Interviewer: What surface does this minibinder cover on its target, the mRNA interferase YoeB?

Designer: It lies across a long loop, the charged face of a neighboring helix and part of a strand. Every structure here is modeled, and every statement about binding is a prediction from those models, not a measurement.

Interviewer: The target sequence is: MNFNTRGGLKLQIEISNKKLGKKLYDLNALSKDIGFEMAKKLKQRISELDAAENFKEYLDTGLGDPHPLVGNLDKHFGIKINKNYRLIVEPLSEKLDNNSLKKCEKVNLKGVADYHDGKCEWLIP

The 63-residue starting binder is: NPETEEEYKEDLKQRIKHQDSVLKGKYKKVAYKDLPKFTNSELEDILIALEDYVDEEYDAKHQ

The two are predicted to dock like this:
Amino acid sequence: MNFNTRGGLKLQIEISNKKLGKKLYDLNALSKDIGFEMAKKLKQRISELDAAENFKEYLDTGLGDPHPLVGNLDKHFGIKINKNYRLIVEPLSEKLDNNSLKKCEKVNLKGVADYHDGKCEWLIP
Amino acid sequence: NPETEEEYKEDLKQRIKHQDSVLKGKYKKVAYKDLPKFTNSELEDILIALEDYVDEEYDAKHQ
Repeated sequence: MNFNTRGGLKLQIEISNKKLGKKLYDLNALSKDIGFEMAKKLKQRISELDAAENFKEYLDTGLGDPHPLVGNLDKHFGIKINKNYRLIVEPLSEKLDNNSLKKCEKVNLKGVADYHDGKCEWLIP
Repeated sequence: NPETEEEYKEDLKQRIKHQDSVLKGKYKKVAYKDLPKFTNSELEDILIALEDYVDEEYDAKHQ
């Protein structure tokens, strides 16, 4: 029997939209769609999410000014990738209080959007 | 429901306080009692600067 040598599980990243998933795997295509600097930052944010053990741990890093969204993106969080655009994530948790998010070990990546004045304009997908 | 100018300003203030807490106050420039005196654009600029510091501190720890 092999024991987990890391001392815990890592946050699992789900990408339910297949087209989005393929785009995130193809750096050249991503860079052509959104530019090199945005593609680089997006991959950085995904790597930082992947390094967390749970979603509360990610929130506690402060990386990308993670914050809850409202309206059509209720129960989603925005994570900054540049001045105008945010990575949109959905923690797979029944509640969004701190104790529930400490137990949240899976998030779904929804895409990249310009979220401003309560409006969401999708860049990806 | 949530999208008044007052709610947005309160959201910005809470995010600034959170980022200051992450940075342990190292880059705090404004007393929290003074935040209501700022425009939303000024609060956004403060928040952007704090986010940059958070990235820098994280990168320094993980070199």

The first step is I48D, in the binder's third helix. How does it fare?

Designer: Predicted affinity increases. Binder Ile48 only grazes target Lys80, whereas aspartate forms a salt bridge with it. Binder Glu51 also gains a hydrogen bond to the backbone of target Gly64. Engaging the lysine probably helps, and this variant becomes the parent sequence, the best so far and the base for the next replacement.

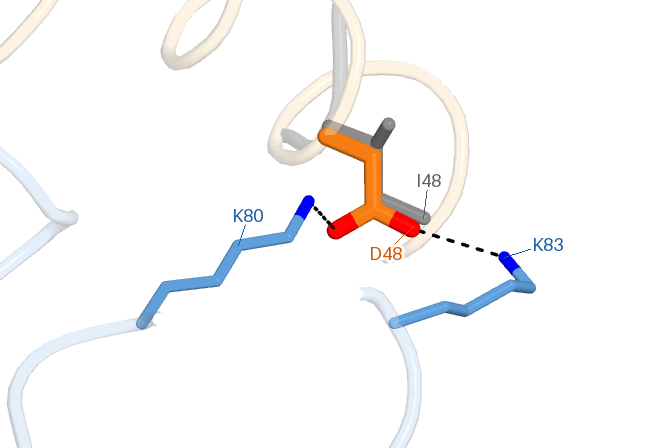
I48D is shown with the old side chain in gray, the new one in orange, and target Lys80 and Lys83 in blue. Only one of the repeated predictions is pictured each time, with dashes for its possible hydrogen bonds; only those that persist from model to model count as bonds in the text.

Interviewer: What about D48E, which keeps the charge?

Designer: It is predicted to weaken binding. Glutamate is one methylene longer, and the salt bridge to target Lys80 fades to a marginal contact. Binder Glu51 also loses its interactions with target Arg45 and Gly64 and ends up near the like charge of target Asp65. Negative charge alone seems insufficient, so Asp48 stays.

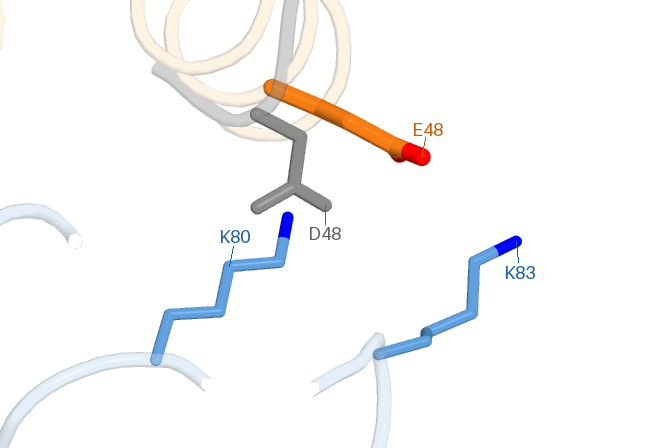
D48E is shown beside target Lys80 and Lys83.

Interviewer: What does Y58K do, farther along that helix?

Designer: Predicted affinity is far lower. Binder Tyr58 rests against target Leu63, but the lysine variant cannot be placed reliably on the target, so its contacts are unknown. A flexible, charged chain is presumably a poor substitute for a broad ring against leucine.

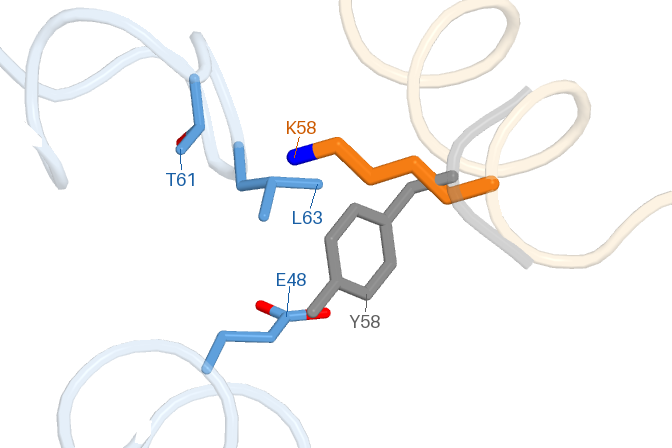
The Y58K variant is laid onto the earlier design's pose, with target Glu48, Thr61 and Leu63.

Interviewer: And K28L, in a binder loop?

Designer: This replacement is predicted to be helpful. Neither lysine nor leucine makes a lasting contact with the target, so the contacts do not explain the gain. Leu28 joins Asp48 in the parent sequence.

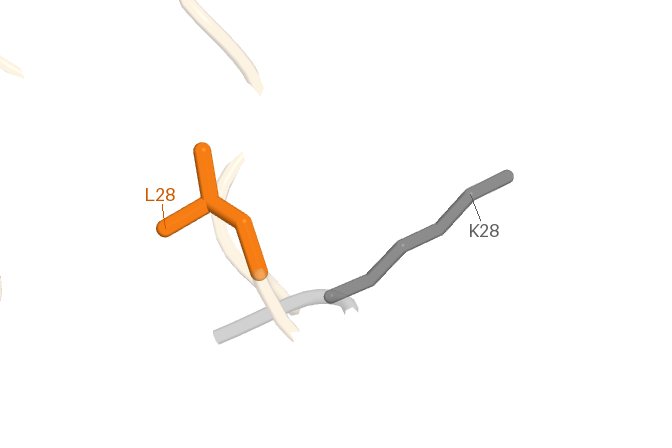
K28L is shown with no target residue close enough to draw.

Interviewer: Back in the third helix, what happens with E51T?

Designer: Predicted affinity increases greatly. In the current parent sequence, binder Glu51 forms a salt bridge with target Lys80 but also presses against target Asp65, acid against acid. Threonine gives up that bridge and fits against target Gly64 and Asp65.

The binder's first helix responds too. Its Arg15 gains a hydrogen bond to target His67, and its His18 gains packing and a backbone hydrogen bond with target Asp60, although its Gln19 loses contact with target Asp65. A short, neutral side chain plausibly removes repulsion and lets both helices settle onto the loop. Thr51 is carried forward.

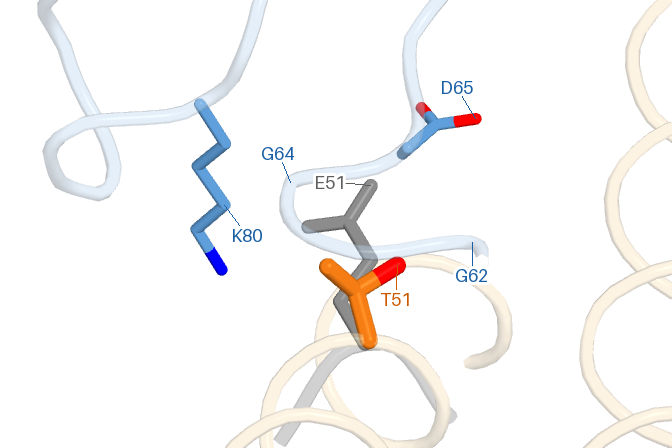
E51T is shown with target Gly62, Gly64, Asp65 and Lys80.

Interviewer: How does Y58W compare with that parent sequence?

Designer: Predicted affinity is about the same. Binder Tyr58 lies against target Glu48 and Leu63, while tryptophan lies against target Thr61 and Leu63. Taken with the lysine result, this suggests that what matters is a ring covering the leucine. Tyr58 stays.

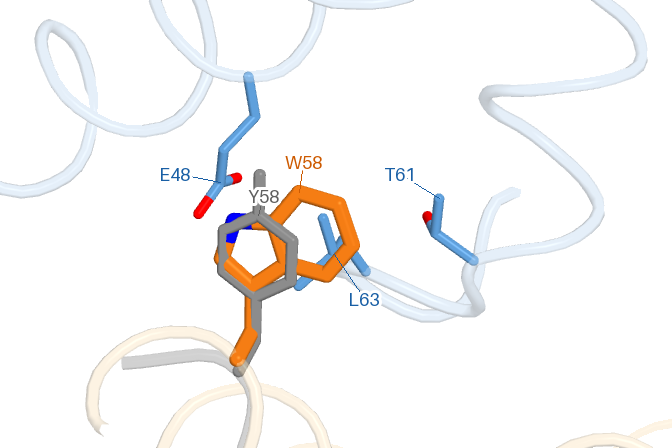
Y58W is shown among target Glu48, Thr61 and Leu63.

Interviewer: What comes of L47V, also in the third helix?

Designer: It is predicted to be harmless, with no real gain. Binder Leu47 leans on target Asp65, which the shorter valine hardly reaches. The hydrogen bonds from binder Arg15 to target His67 and from binder His18 to target Asp60 also disappear, so neither looks essential. Leu47 is retained.

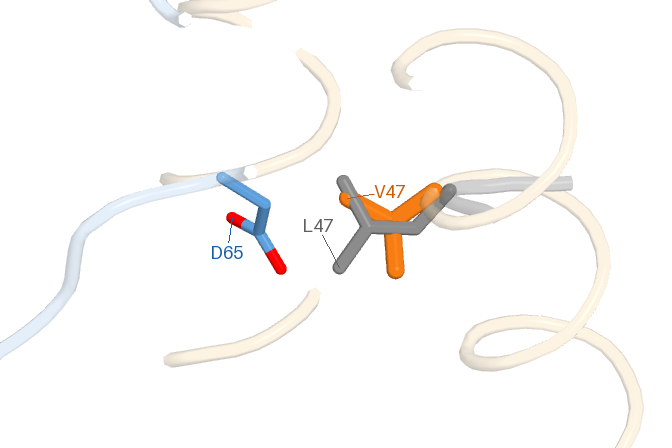
L47V is shown next to target Asp65.

Interviewer: What about N1H, at the binder's amino terminus?

Designer: Predicted affinity is essentially unchanged. Binder Asn1 sits against target Val70, while histidine only brushes target Val70, Tyr115 and Gly118. Chain ends are often mobile, which may be why loosening this contact matters little.

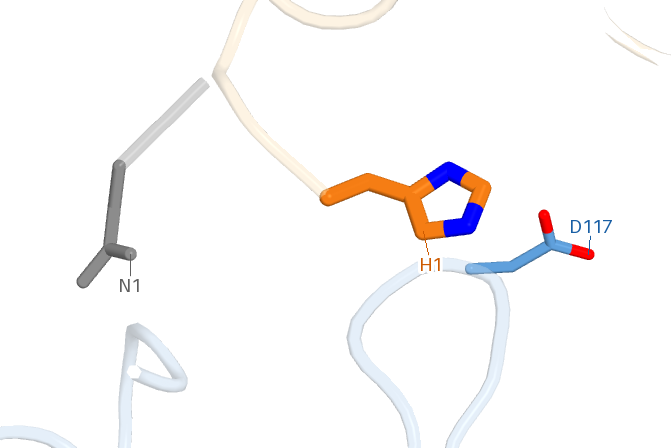
N1H is shown near target Asp117, with the old binder laid onto the new pose.

Interviewer: And N1Q at the same position?

Designer: This step is predicted to be neutral as well. The longer glutamine keeps the contact with target Val70 and adds one with target Tyr115, but extra contact at the terminus apparently counts for little. The parent sequence keeps Asn1.

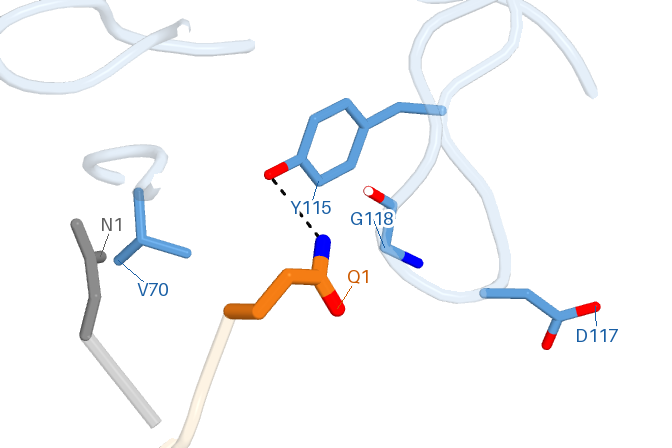
N1Q is shown with target Val70, Tyr115, Asp117 and Gly118, with the old binder laid onto the new pose.

Interviewer: How does V54A fare in the third helix?

Designer: Predicted affinity decreases. Binder Val54 nestles against target Gly62 and Leu63, whereas alanine keeps only a faint contact with the leucine. Because glycine has no side chain, a neighbor can come close to its backbone, and valine's two methyl groups probably fill that space.

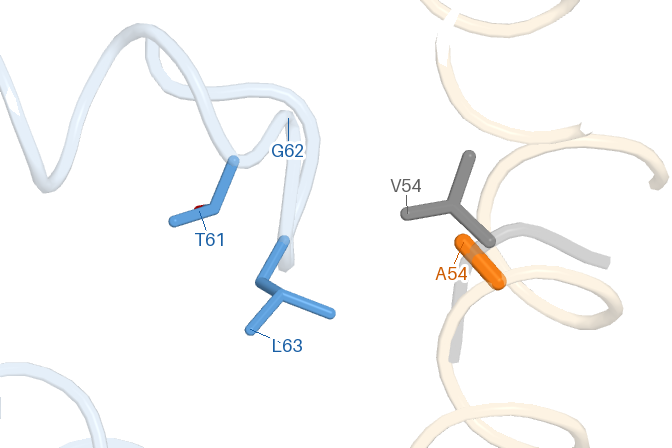
V54A is shown with target Thr61, Gly62 and Leu63.

Interviewer: What does D55W do next door?

Designer: It is predicted to be harmful. Binder Asp55 forms salt bridges with Lys41 and Arg45 on the target helix, despite the like charge of target Glu48 nearby. Tryptophan trades them for a hydrogen bond to target Gln44 and packing against target Gln44 and Leu63. Binder His18, Asp52 and Asp59 also lose polar links to target Asp60, Lys80 and Gln44, respectively. The new packing apparently cannot repay those losses.

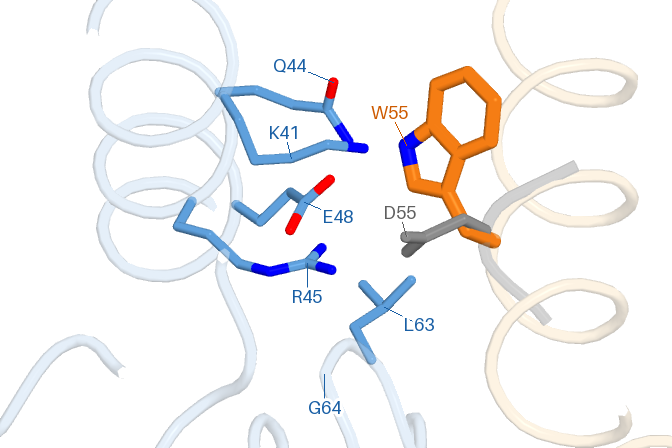
D55W is shown with target Lys41, Gln44, Arg45, Glu48, Leu63 and Gly64.

Interviewer: In the first helix, what is the effect of H18Y?

Designer: Predicted affinity holds about level. Binder His18 hydrogen-bonds to the backbone of target Leu59 and Asp60 and rests on the latter. Tyrosine keeps only the interactions with that aspartate, while binder Asp48 and Thr51 gain contacts with target Lys80. Either polar ring seems to serve, and His18 remains.

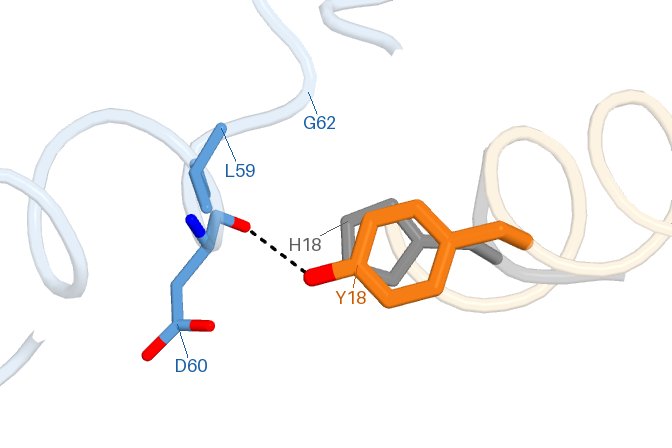
H18Y is shown beside target Leu59, Asp60 and Gly62.

Interviewer: And D52E, in the third helix?

Designer: It is predicted to be harmless, though it is not carried forward. Binder Asp52 has a salt bridge with target Lys80, and glutamate makes no persistent target contact. The bridge may be dispensable because binder Asp48 already pairs with that lysine.

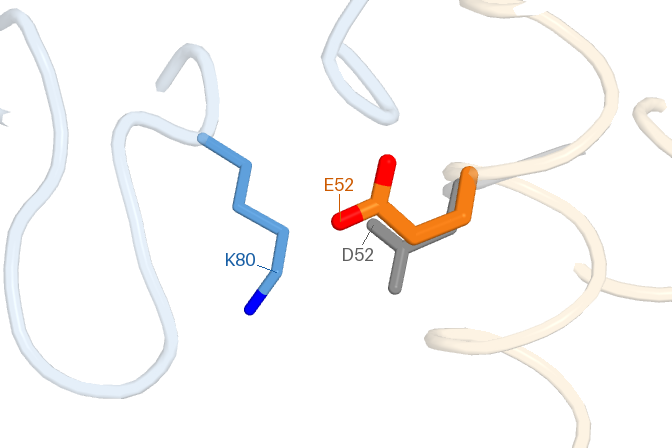
D52E is shown with target Lys80.

Interviewer: What happens with R15Y, in the first helix?

Designer: Predicted affinity is lower. Binder Arg15 forms a salt bridge with target Asp65, and it both lies against and hydrogen-bonds to target His67. Tyrosine preserves only the packing, and binder His18 loses its hydrogen bond to target Asp60. Since both hydrogen bonds vanish in L47V without a predicted penalty, the missing salt bridge is the likelier cause.

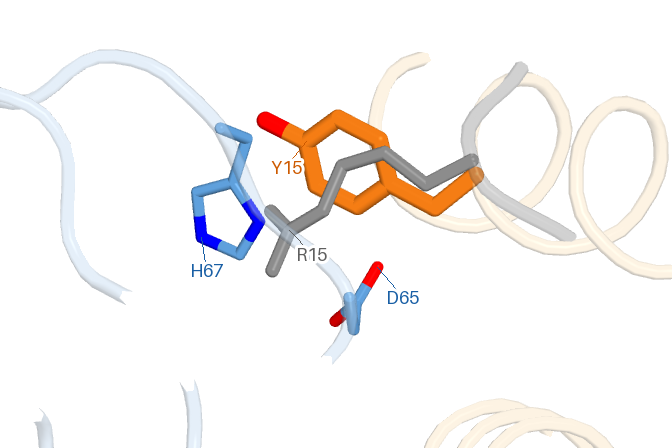
R15Y is shown alongside target Asp65 and His67.

Interviewer: Returning to binder position 55, what about D55M?

Designer: That is predicted to weaken binding greatly. Methionine touches target Gln44 and Leu63 but cannot replace the salt bridges to target Lys41 and Arg45. Binder His18 again loses its hydrogen bond to target Asp60, and binder Asp52 its bridge to target Lys80. Both uncharged replacements point to a need for an acid here. Methionine also lacks tryptophan's hydrogen bond, which may contribute to the larger drop.

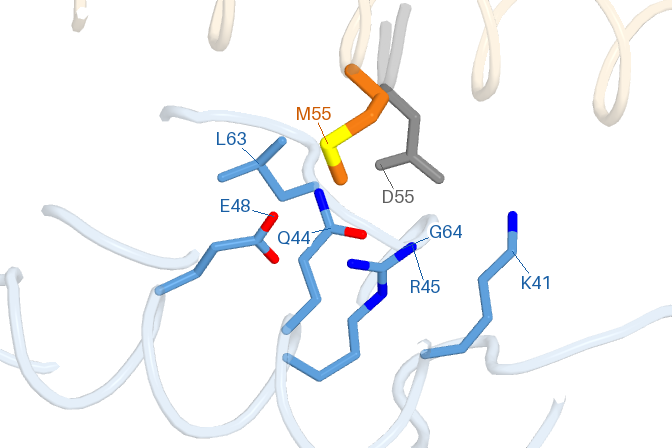
D55M is shown among target Lys41, Gln44, Arg45, Glu48, Leu63 and Gly64.

Interviewer: How does D52L turn out?

Designer: Predicted affinity hardly moves. The salt bridge from binder Asp52 to target Lys80 goes, and leucine finds no stable partner on the target. As with glutamate, this suggests the position contributes little. The parent sequence is unchanged.

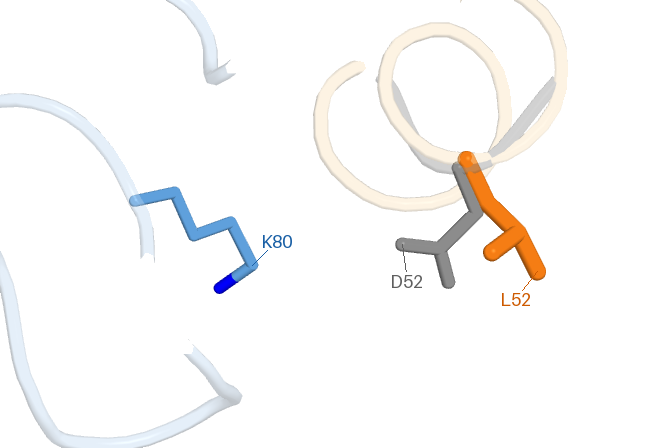
D52L is shown near target Lys80.

Interviewer: What does V54Q do?

Designer: Predicted affinity decreases sharply. Glutamine still meets target Leu63 and adds a hydrogen bond to the backbone of target Thr61, but it loses valine's fit against target Gly62. Binder His18 loses its hydrogen bond to target Asp60, and binder Tyr58 its contact with target Glu48. Alanine seems too small for this spot, and glutamine too long or too polar.

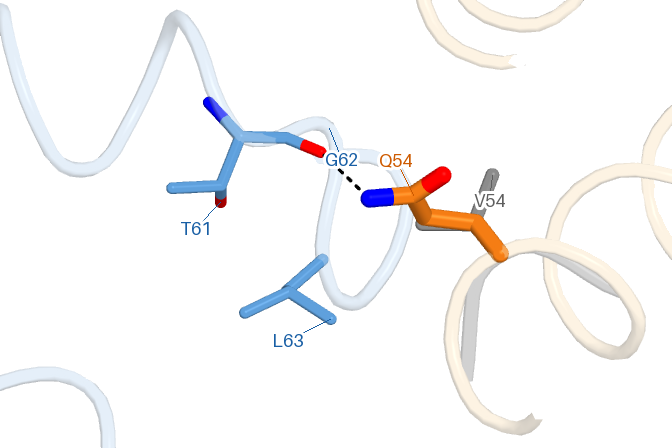
V54Q is shown beside target Thr61, Gly62 and Leu63.

Interviewer: What about D48L?

Designer: It is predicted to be neutral. Leucine lies against target Lys80 in place of the salt bridge, and lysine's long hydrocarbon stem can suit such packing. Aspartate and leucine both engage that residue, while isoleucine and glutamate scarcely do, so fit may matter more than charge. The comparison is imperfect, because the parent sequence has changed since those earlier steps. Asp48 stays.

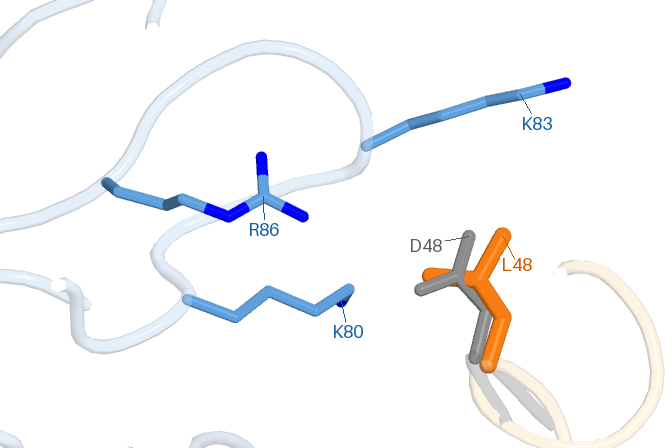
D48L is shown with target Lys80, Lys83 and Arg86.

Interviewer: And D45Y, a turn earlier in that helix?

Designer: Predicted affinity is much the same. Binder Asp45 only skims target Lys83, and tyrosine makes no consistent target contact, so the position appears peripheral. The replacement is not kept.

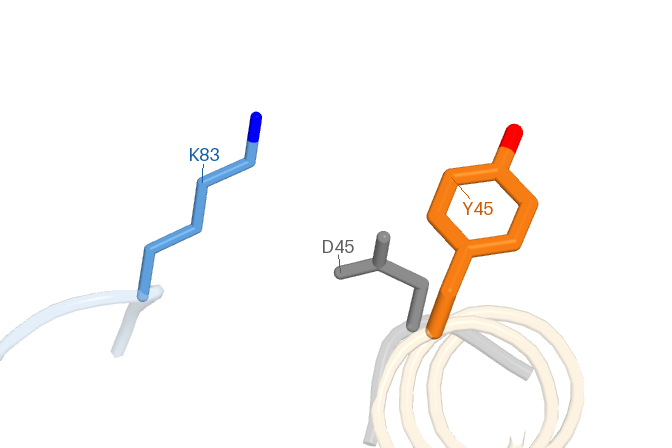
D45Y is shown near target Lys83.

Interviewer: Which design is the best overall?

Designer: The one carrying K28L+I48D+E51T. Its predicted affinity is far higher than that of the start, and its interface is modeled with confidence. Its sequence is: NPETEEEYKEDLKQRIKHQDSVLKGKYLKVAYKDLPKFTNSELEDILDALTDYVDEEYDAKHQ

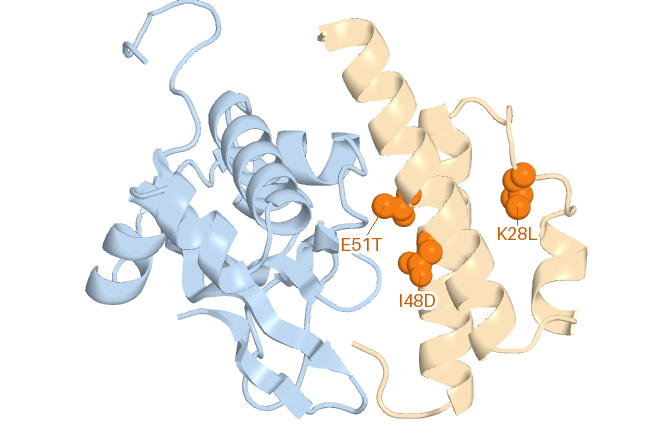
The whole final complex is shown with the target in pale blue, the binder in pale orange and the side chains of K28L+I48D+E51T as orange spheres.

Interviewer: So what does this target want from a binder?

Designer: The predictions favor a snug nonpolar center flanked by matched charges. In the center, binder position 54 does best with a compact, branched side chain such as valine against target Gly62 and Leu63, and binder position 58 with an aromatic ring over that leucine. On the flanks, they favor an acid at binder position 55 for target Lys41 and Arg45, and arginine at binder position 15 for target Asp65.

They also favor the small, neutral threonine at binder position 51, and aspartate or leucine at binder position 48 to engage target Lys80. Leucine is preferred to lysine at binder position 28, for reasons the contacts leave open, while binder positions 1, 18, 45, 47 and 52 tolerate the replacements tried.

On the binder, the predictions argue against glutamate at 48 or 51, lysine in place of the ring at 58, a tiny or a long polar side chain at 54, and giving up the salt bridges at 15 or 55 for packing alone.